# Tuning a nanobody against an archaeal ribosomal protein

Our target is a uS10 domain-containing protein from a Thermoprotei archaeon: MIVIRIQSTVYEDMYTLCSEIADMCKKLGINVKGPIYLPTKVLVLKYRRRKKLKVYRCKMFIECNESEFRRLLKTIEIPKTIRMEITVTRASHRESTH

Our starting nanobody, numbered sequentially along its chain, is: QVQLVESGGGLVQAGGSLRLSCAASGSTSSINTMGWYRQAPGKQRDFLAVIRSSGSAYYADSVKGRFTISRDNAKNTAYLQMNSLKVEDTAVYYCAARHRFRLARKYWGQGTQVTVSS

Structure prediction before any mutation:
Amino acid sequence: MIVIRIQSTVYEDMYTLCSEIADMCKKLGINVKGPIYLPTKVLVLKYRRRKKLKVYRCKMFIECNESEFRRLLKTIEIPKTIRMEITVTRASHRESTH
Amino acid sequence: QVQLVESGGGLVQAGGSLRLSCAASGSTSSINTMGWYRQAPGKQRDFLAVIRSSGSAYYADSVKGRFTISRDNAKNTAYLQMNSLKVEDTAVYYCAARHRFRLARKYWGQGTQVTVSS
Repeated sequence: MIVIRIQSTVYEDMYTLCSEIADMCKKLGINVKGPIYLPTKVLVLKYRRRKKLKVYRCKMFIECNESEFRRLLKTIEIPKTIRMEITVTRASHRESTH
Repeated sequence: QVQLVESGGGLVQAGGSLRLSCAASGSTSSINTMGWYRQAPGKQRDFLAVIRSSGSAYYADSVKGRFTISRDNAKNTAYLQMNSLKVEDTAVYYCAARHRFRLARKYWGQGTQVTVSS
């Protein structure tokens, strides 16, 4: 399973990319949790006092491996404002303890 | 290739309402999202709203509660219902669409003028 974190200073870019990834996964039968829209980060620009920069964020949990996901990403021309972090996890579901 | 044509702009009094339309033609099956922007003279183009084919929408804070985006997928048309209009809403309003798999690229309409008088 992978967790992807997508952020941008342009909301539409983040929203559009998250939407497309979710749609692609649905068409391929890949289980997806999300998009989960995270609280907006507000950065105060040091040089320009009282100027604020909003960073819009999303995360998604995708039941595929990183190489499969990177192949999917190669089919998409991603907006330049996007920053994406991919985290690989070994657990795709909660371990049952007994 | 996608072509976008806006309509419904015009002159309206403050407090009034206006409904903009954006008809898409060409390779419309390739459209991921449709949205609305505006640009006042001497200012940068501002994001207003975006909508998926599912009907899921997002709004800029400046227009939330006053503007409503909607979409008719059968007609490949997006709408912007603008209520409680203010003089500061005066601008050229642009429709935009994004292609599936080419999300770095937007298709733009020619724009429609909206003028709000006091």

The site is a largely helical surface running from target Y11 to K27, with a neighbouring stretch from L72 to I82. Every structure and outcome here is computed rather than measured. Each trial mutates the incumbent, our best design so far.

## Trial 1: R52Q+Y58F+A104I

In CDR2, R52 forms a salt bridge with target D23 and Y58 rests on target Y11. In CDR3, A104 pairs backbones with target E77. Predicted binding is about the same, so we keep the starting design. Q52 hydrogen-bonds to target Y15 and S19, and I104 reaches target I78, perhaps offsetting the salt bridges lost at binder positions 52 and 98.

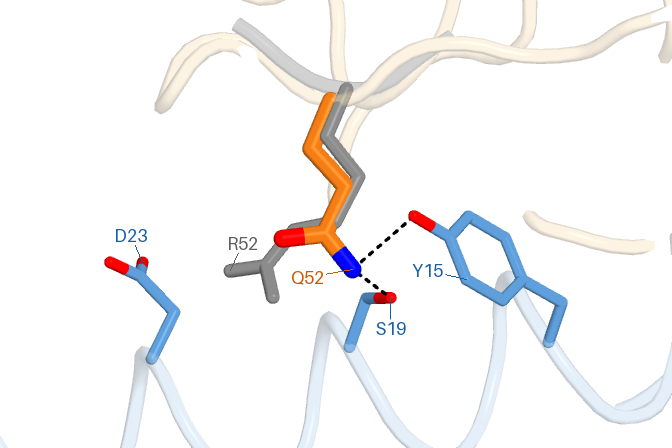
R52Q near target Y15, S19 and D23, with the old side chain gray, the new one orange and the target blue. In every panel, a dashed line is a polar contact in that particular model; the text counts only contacts that most of the models share.

## Trial 2: A57I+R98N+F101Y

A57, in CDR2, grazes target Y15. In CDR3, R98 pairs with target E12 and D13, while F101 lies against target E20 and M24. This variant is a poorer predicted binder, with no reliable pose. Removing a positive charge beside acidic residues may contribute.

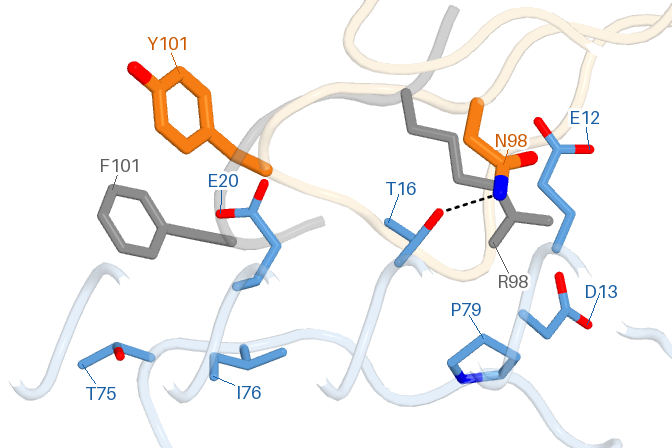
R98N+F101Y with target E12, D13, E20 and I76.

## Trial 3: V50L+R52K+F101L

V50, in CDR2, sits against target E12 and Y15; R52 reaches target D23, and F101 touches target E20 and M24. The prediction hardly moves, and the incumbent stays. K52 keeps the salt bridge and L101 keeps its backbone bond to target E77, which may explain why their lost packing is tolerated.

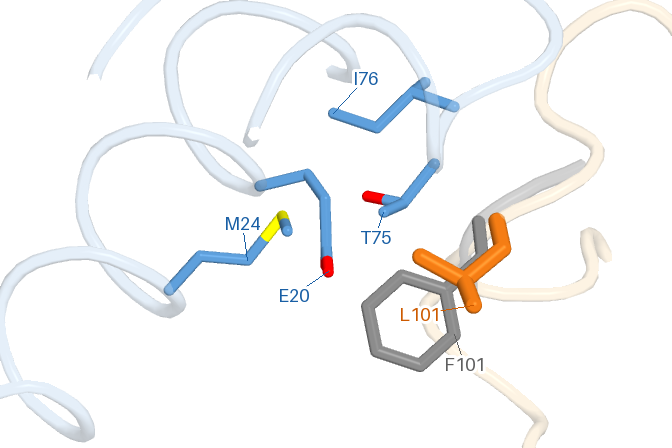
F101L with target E20, M24, T75 and I76.

## Trial 4: I31L+T33V+Y58V

In CDR1, I31 has no steady contact and T33 brushes target E12 and T16; Y58 leans on target Y11. The result is predicted to bind more tightly and becomes the incumbent. V58 touches both target Y11 and Y15, while L31 and V33 make little contact. A compact hydrophobic group may suit those rings, but we cannot apportion the credit.

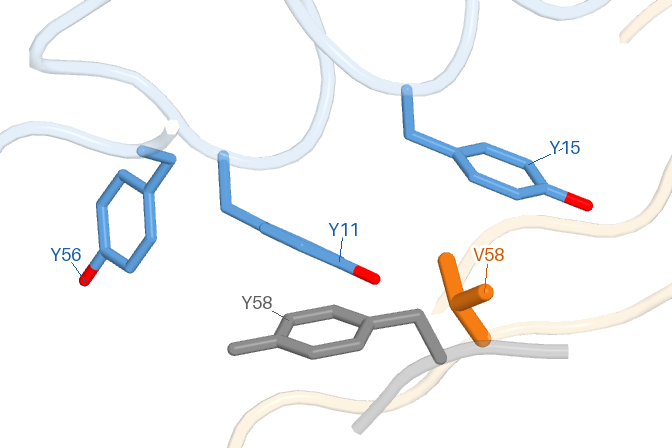
Y58V with target Y11, Y15 and Y56.

## Trial 5: V50I+V58G+L103T

V50 and V58 share target Y15, and CDR3's L103 nestles among target T16, L17, E20, I76 and P79. We get a poorer predicted binder that cannot be placed with confidence. Glycine and threonine both remove greasy surface, a plausible cost.

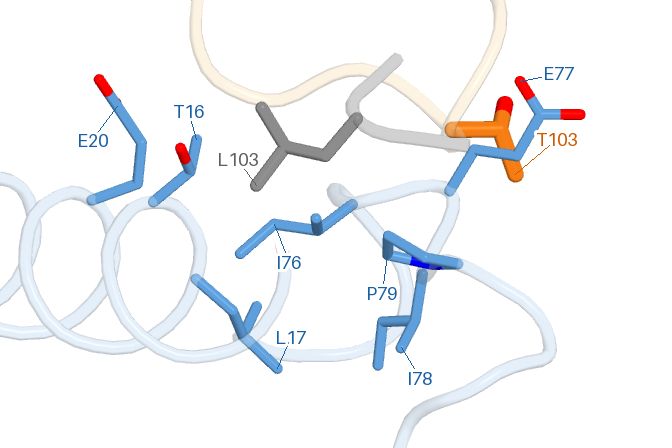
L103T overlaid on the incumbent's pose, with target L17, I76 and P79.

## Trial 6: R105D

This reverses the charge of a CDR3 residue with no lasting target contact. The variant is predicted to bind more weakly, and its pose is uncertain. The contacts offer no explanation.

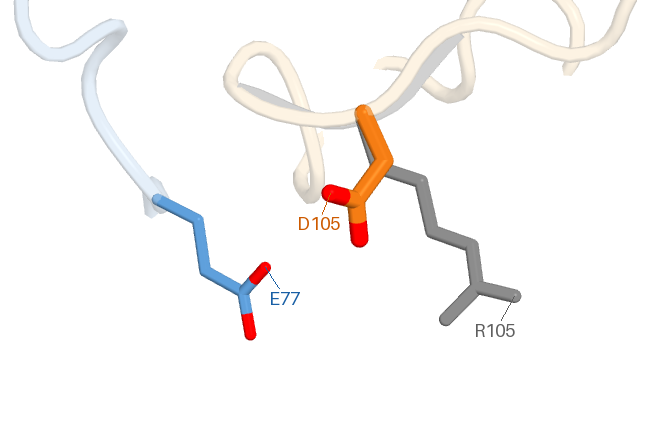
R105D beside target E77.

## Trial 7: H99P

H99, also in CDR3, has no steady partner on the target. Proline here gives a poorer predicted binder, without a dependable pose. It restricts the backbone, so it may alter the loop in a way this particular design cannot accommodate.

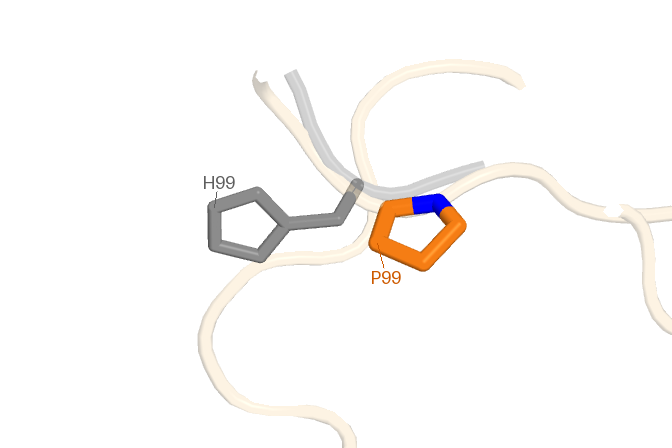
H99P, with no target residue close enough to draw.

## Trial 8: A104R

A104 lies against target E77, backbone bonded to backbone. Predicted binding is essentially unchanged, and we retain the incumbent. R104 preserves that bond and adds one to the backbone of target I78, while binder R98 loses target E12. The backbone may matter more here than the side chain.

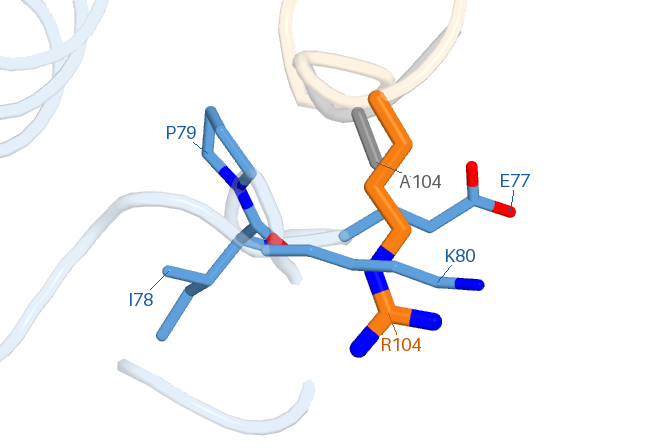
A104R with target E77, I78, P79 and K80.

## Trial 9: R52Q+L103S+A104S

R52 pairs with target D23, L103 covers target L17 and I76, and A104 meets target E77. This design is predicted to bind far more weakly, with no convincing placement. Glutamine at 52 was tolerated in trial 1 and position 104 has been accommodating, so suspicion falls on the small, polar S103.

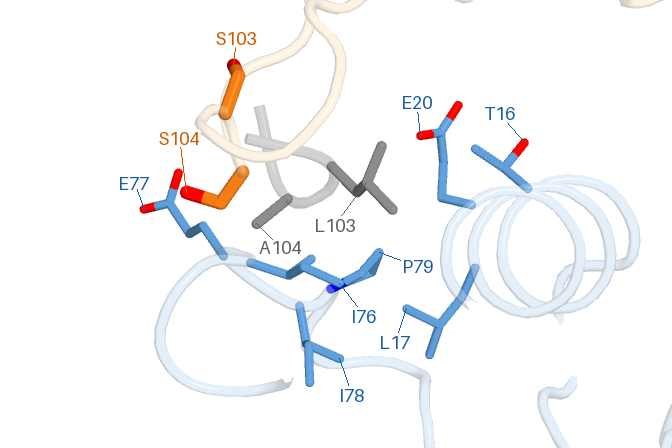
L103S+A104S overlaid on the incumbent's pose, with target L17, I76 and E77.

## Trial 10: R100F+L103A+A104S

R100, in CDR3, forms a salt bridge with target E20 but lies near the like-charged target K27. L103 and A104 both bond to the backbone of target E77. Out comes a much poorer predicted binder, its pose unresolved. Losing both an ion pair and leucine's bulk is a likely cause.

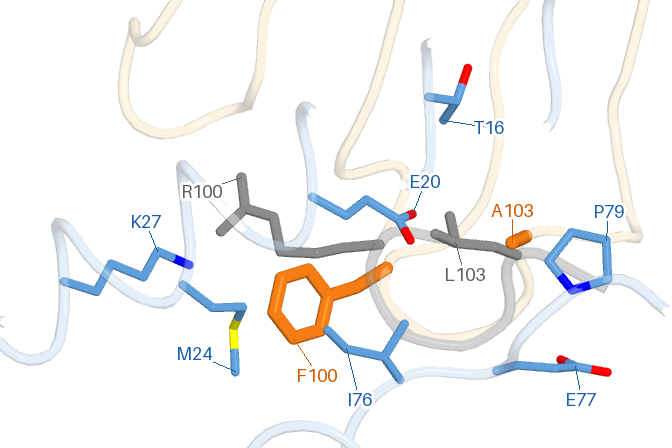
L103A+R100F with target E20, K27, I76 and P79.

## Trial 11: R52Y+V58M+R98F

R52 and R98 pair with the target's acidic D23, E12 and D13, and V58 touches its tyrosines. The variant is predicted to bind much more weakly and finds no trustworthy pose. Uncharged rings cannot replace salt bridges, and their bulk may also crowd the helix.

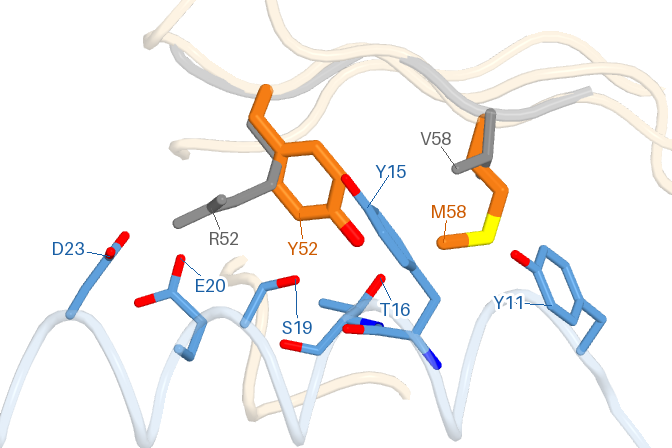
R52Y+V58M overlaid on the incumbent's pose, with target Y11, Y15 and D23.

## Trial 12: V58L+R98H+K106E

V58 rests on target Y11 and Y15, while R98 and CDR3's K106 engage the acidic target pair E12 and D13. Here we have a far poorer predicted binder, with no settled pose. Histidine is mostly neutral and glutamate is negative, so attraction may turn into repulsion.

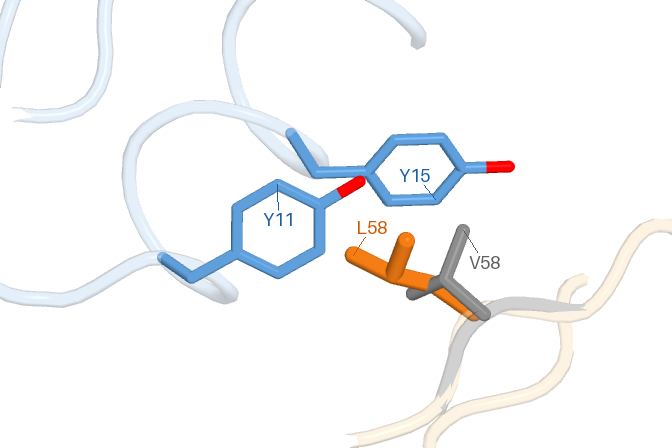
V58L overlaid on the incumbent's pose, with target Y11 and Y15.

## Trial 13: R52T+S56K+L103R

In CDR2, R52 contacts target Y15, S19 and D23, and S56 skims target Y15; L103 occupies the patch around target L17. The combination is predicted to bind far more weakly, and its placement is unreliable. Burying arginine's charge in that largely nonpolar patch could be costly.

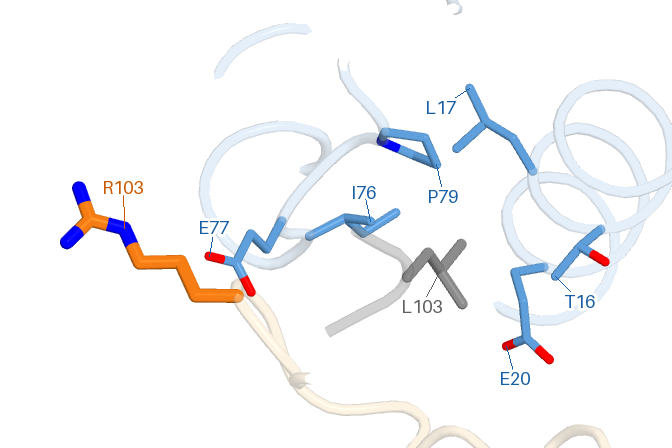
L103R overlaid on the incumbent's pose, with target L17, I76 and P79.

## Trial 14: V50P+V58I+L103F

V50 and V58 flank target Y15, and L103 fits between target L17 and P79. This is a much poorer predicted binder, for which no clear pose emerges. Proline may disturb the binder's strand, or phenylalanine may be the wrong shape; we cannot separate the two.

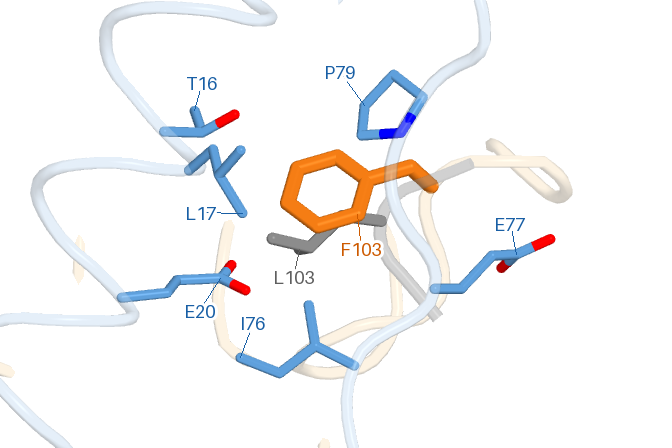
L103F with target T16, L17, I76 and P79.

## Trial 15: R52L+H99P+A104S

R52 holds target D23, H99 has no steady contact, and A104 adjoins target E77. The variant is predicted to bind far more tightly and takes over as incumbent. L52 packs on target Y15, P99 grazes target E20, and S104 adds a hydrogen bond to target E77. Binder R100 switches from target E20 to D23, and binder F101's backbone bonds to target E20. Proline hurt the prediction on its own, so the mutations may cooperate to reseat CDR3.

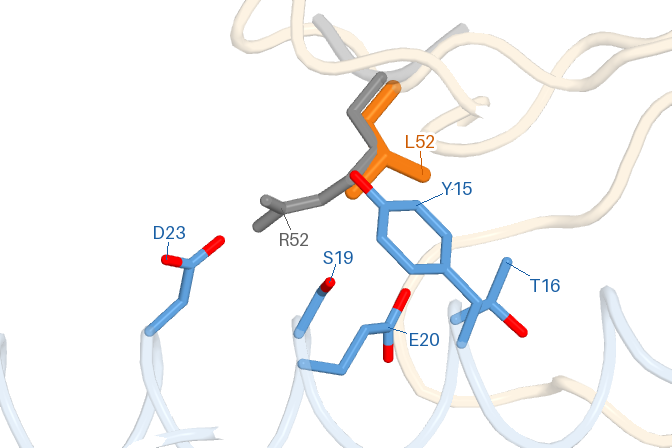
R52L with target Y15, T16, S19 and D23.

## Trial 16: R105D

We reverse the charge at R105, which still lacks a steady contact, now in the new incumbent. This is a better predicted binder, and we keep it. D105 has no steady contact either, but binder V50, L52 and R98 gain contacts with target T16, while R98 releases target D13 and R100 releases target D23. The contrast with trial 6 suggests an indirect effect that depends on the surrounding loop.

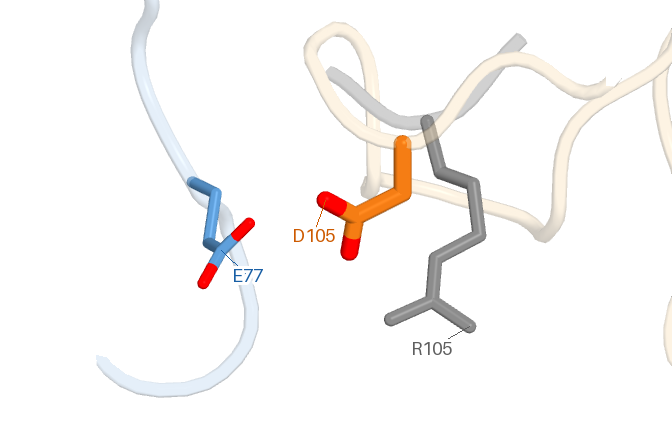
R105D next to target E77.

## What this target wants

The best design overall carries I31L+T33V+R52L+Y58V+H99P+A104S+R105D and is a far better predicted binder than the start, with a confidently modelled interface: QVQLVESGGGLVQAGGSLRLSCAASGSTSSLNVMGWYRQAPGKQRDFLAVILSSGSAVYADSVKGRFTISRDNAKNTAYLQMNSLKVEDTAVYYCAARPRFRLSDKYWGQGTQVTVSS

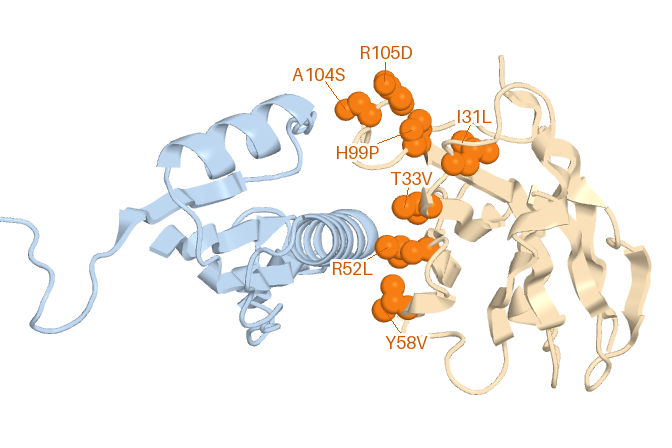
The final complex, target pale blue and binder pale orange, with side chains that differ from the start as orange spheres.

The predictions favor a hydrophobic core in CDR3. Binder F101 ends up among target L17, I21, M24, L72 and I76, with its backbone paired to target E77, and binder L103 covers target L17, P79 and I82. Modest aliphatic side chains at binder positions 33, 50 and 52 gather around target T16, while valine at 58 meets target Y11 and Y15.

Around that core, they favor polar partners for the target's acids: binder R98 and hydrogen-bonding N32 for E20, binder K106 for D13, and framework Y37 for E12. A salt bridge to target D23 appears dispensable.

They argue against replacing L103 or removing the positive charge at 98, although those changes always came with others. Finally, avoid judging a loop mutation in just one background: H99P and R105D each weaken predicted binding in an earlier design, yet both belong to the best one.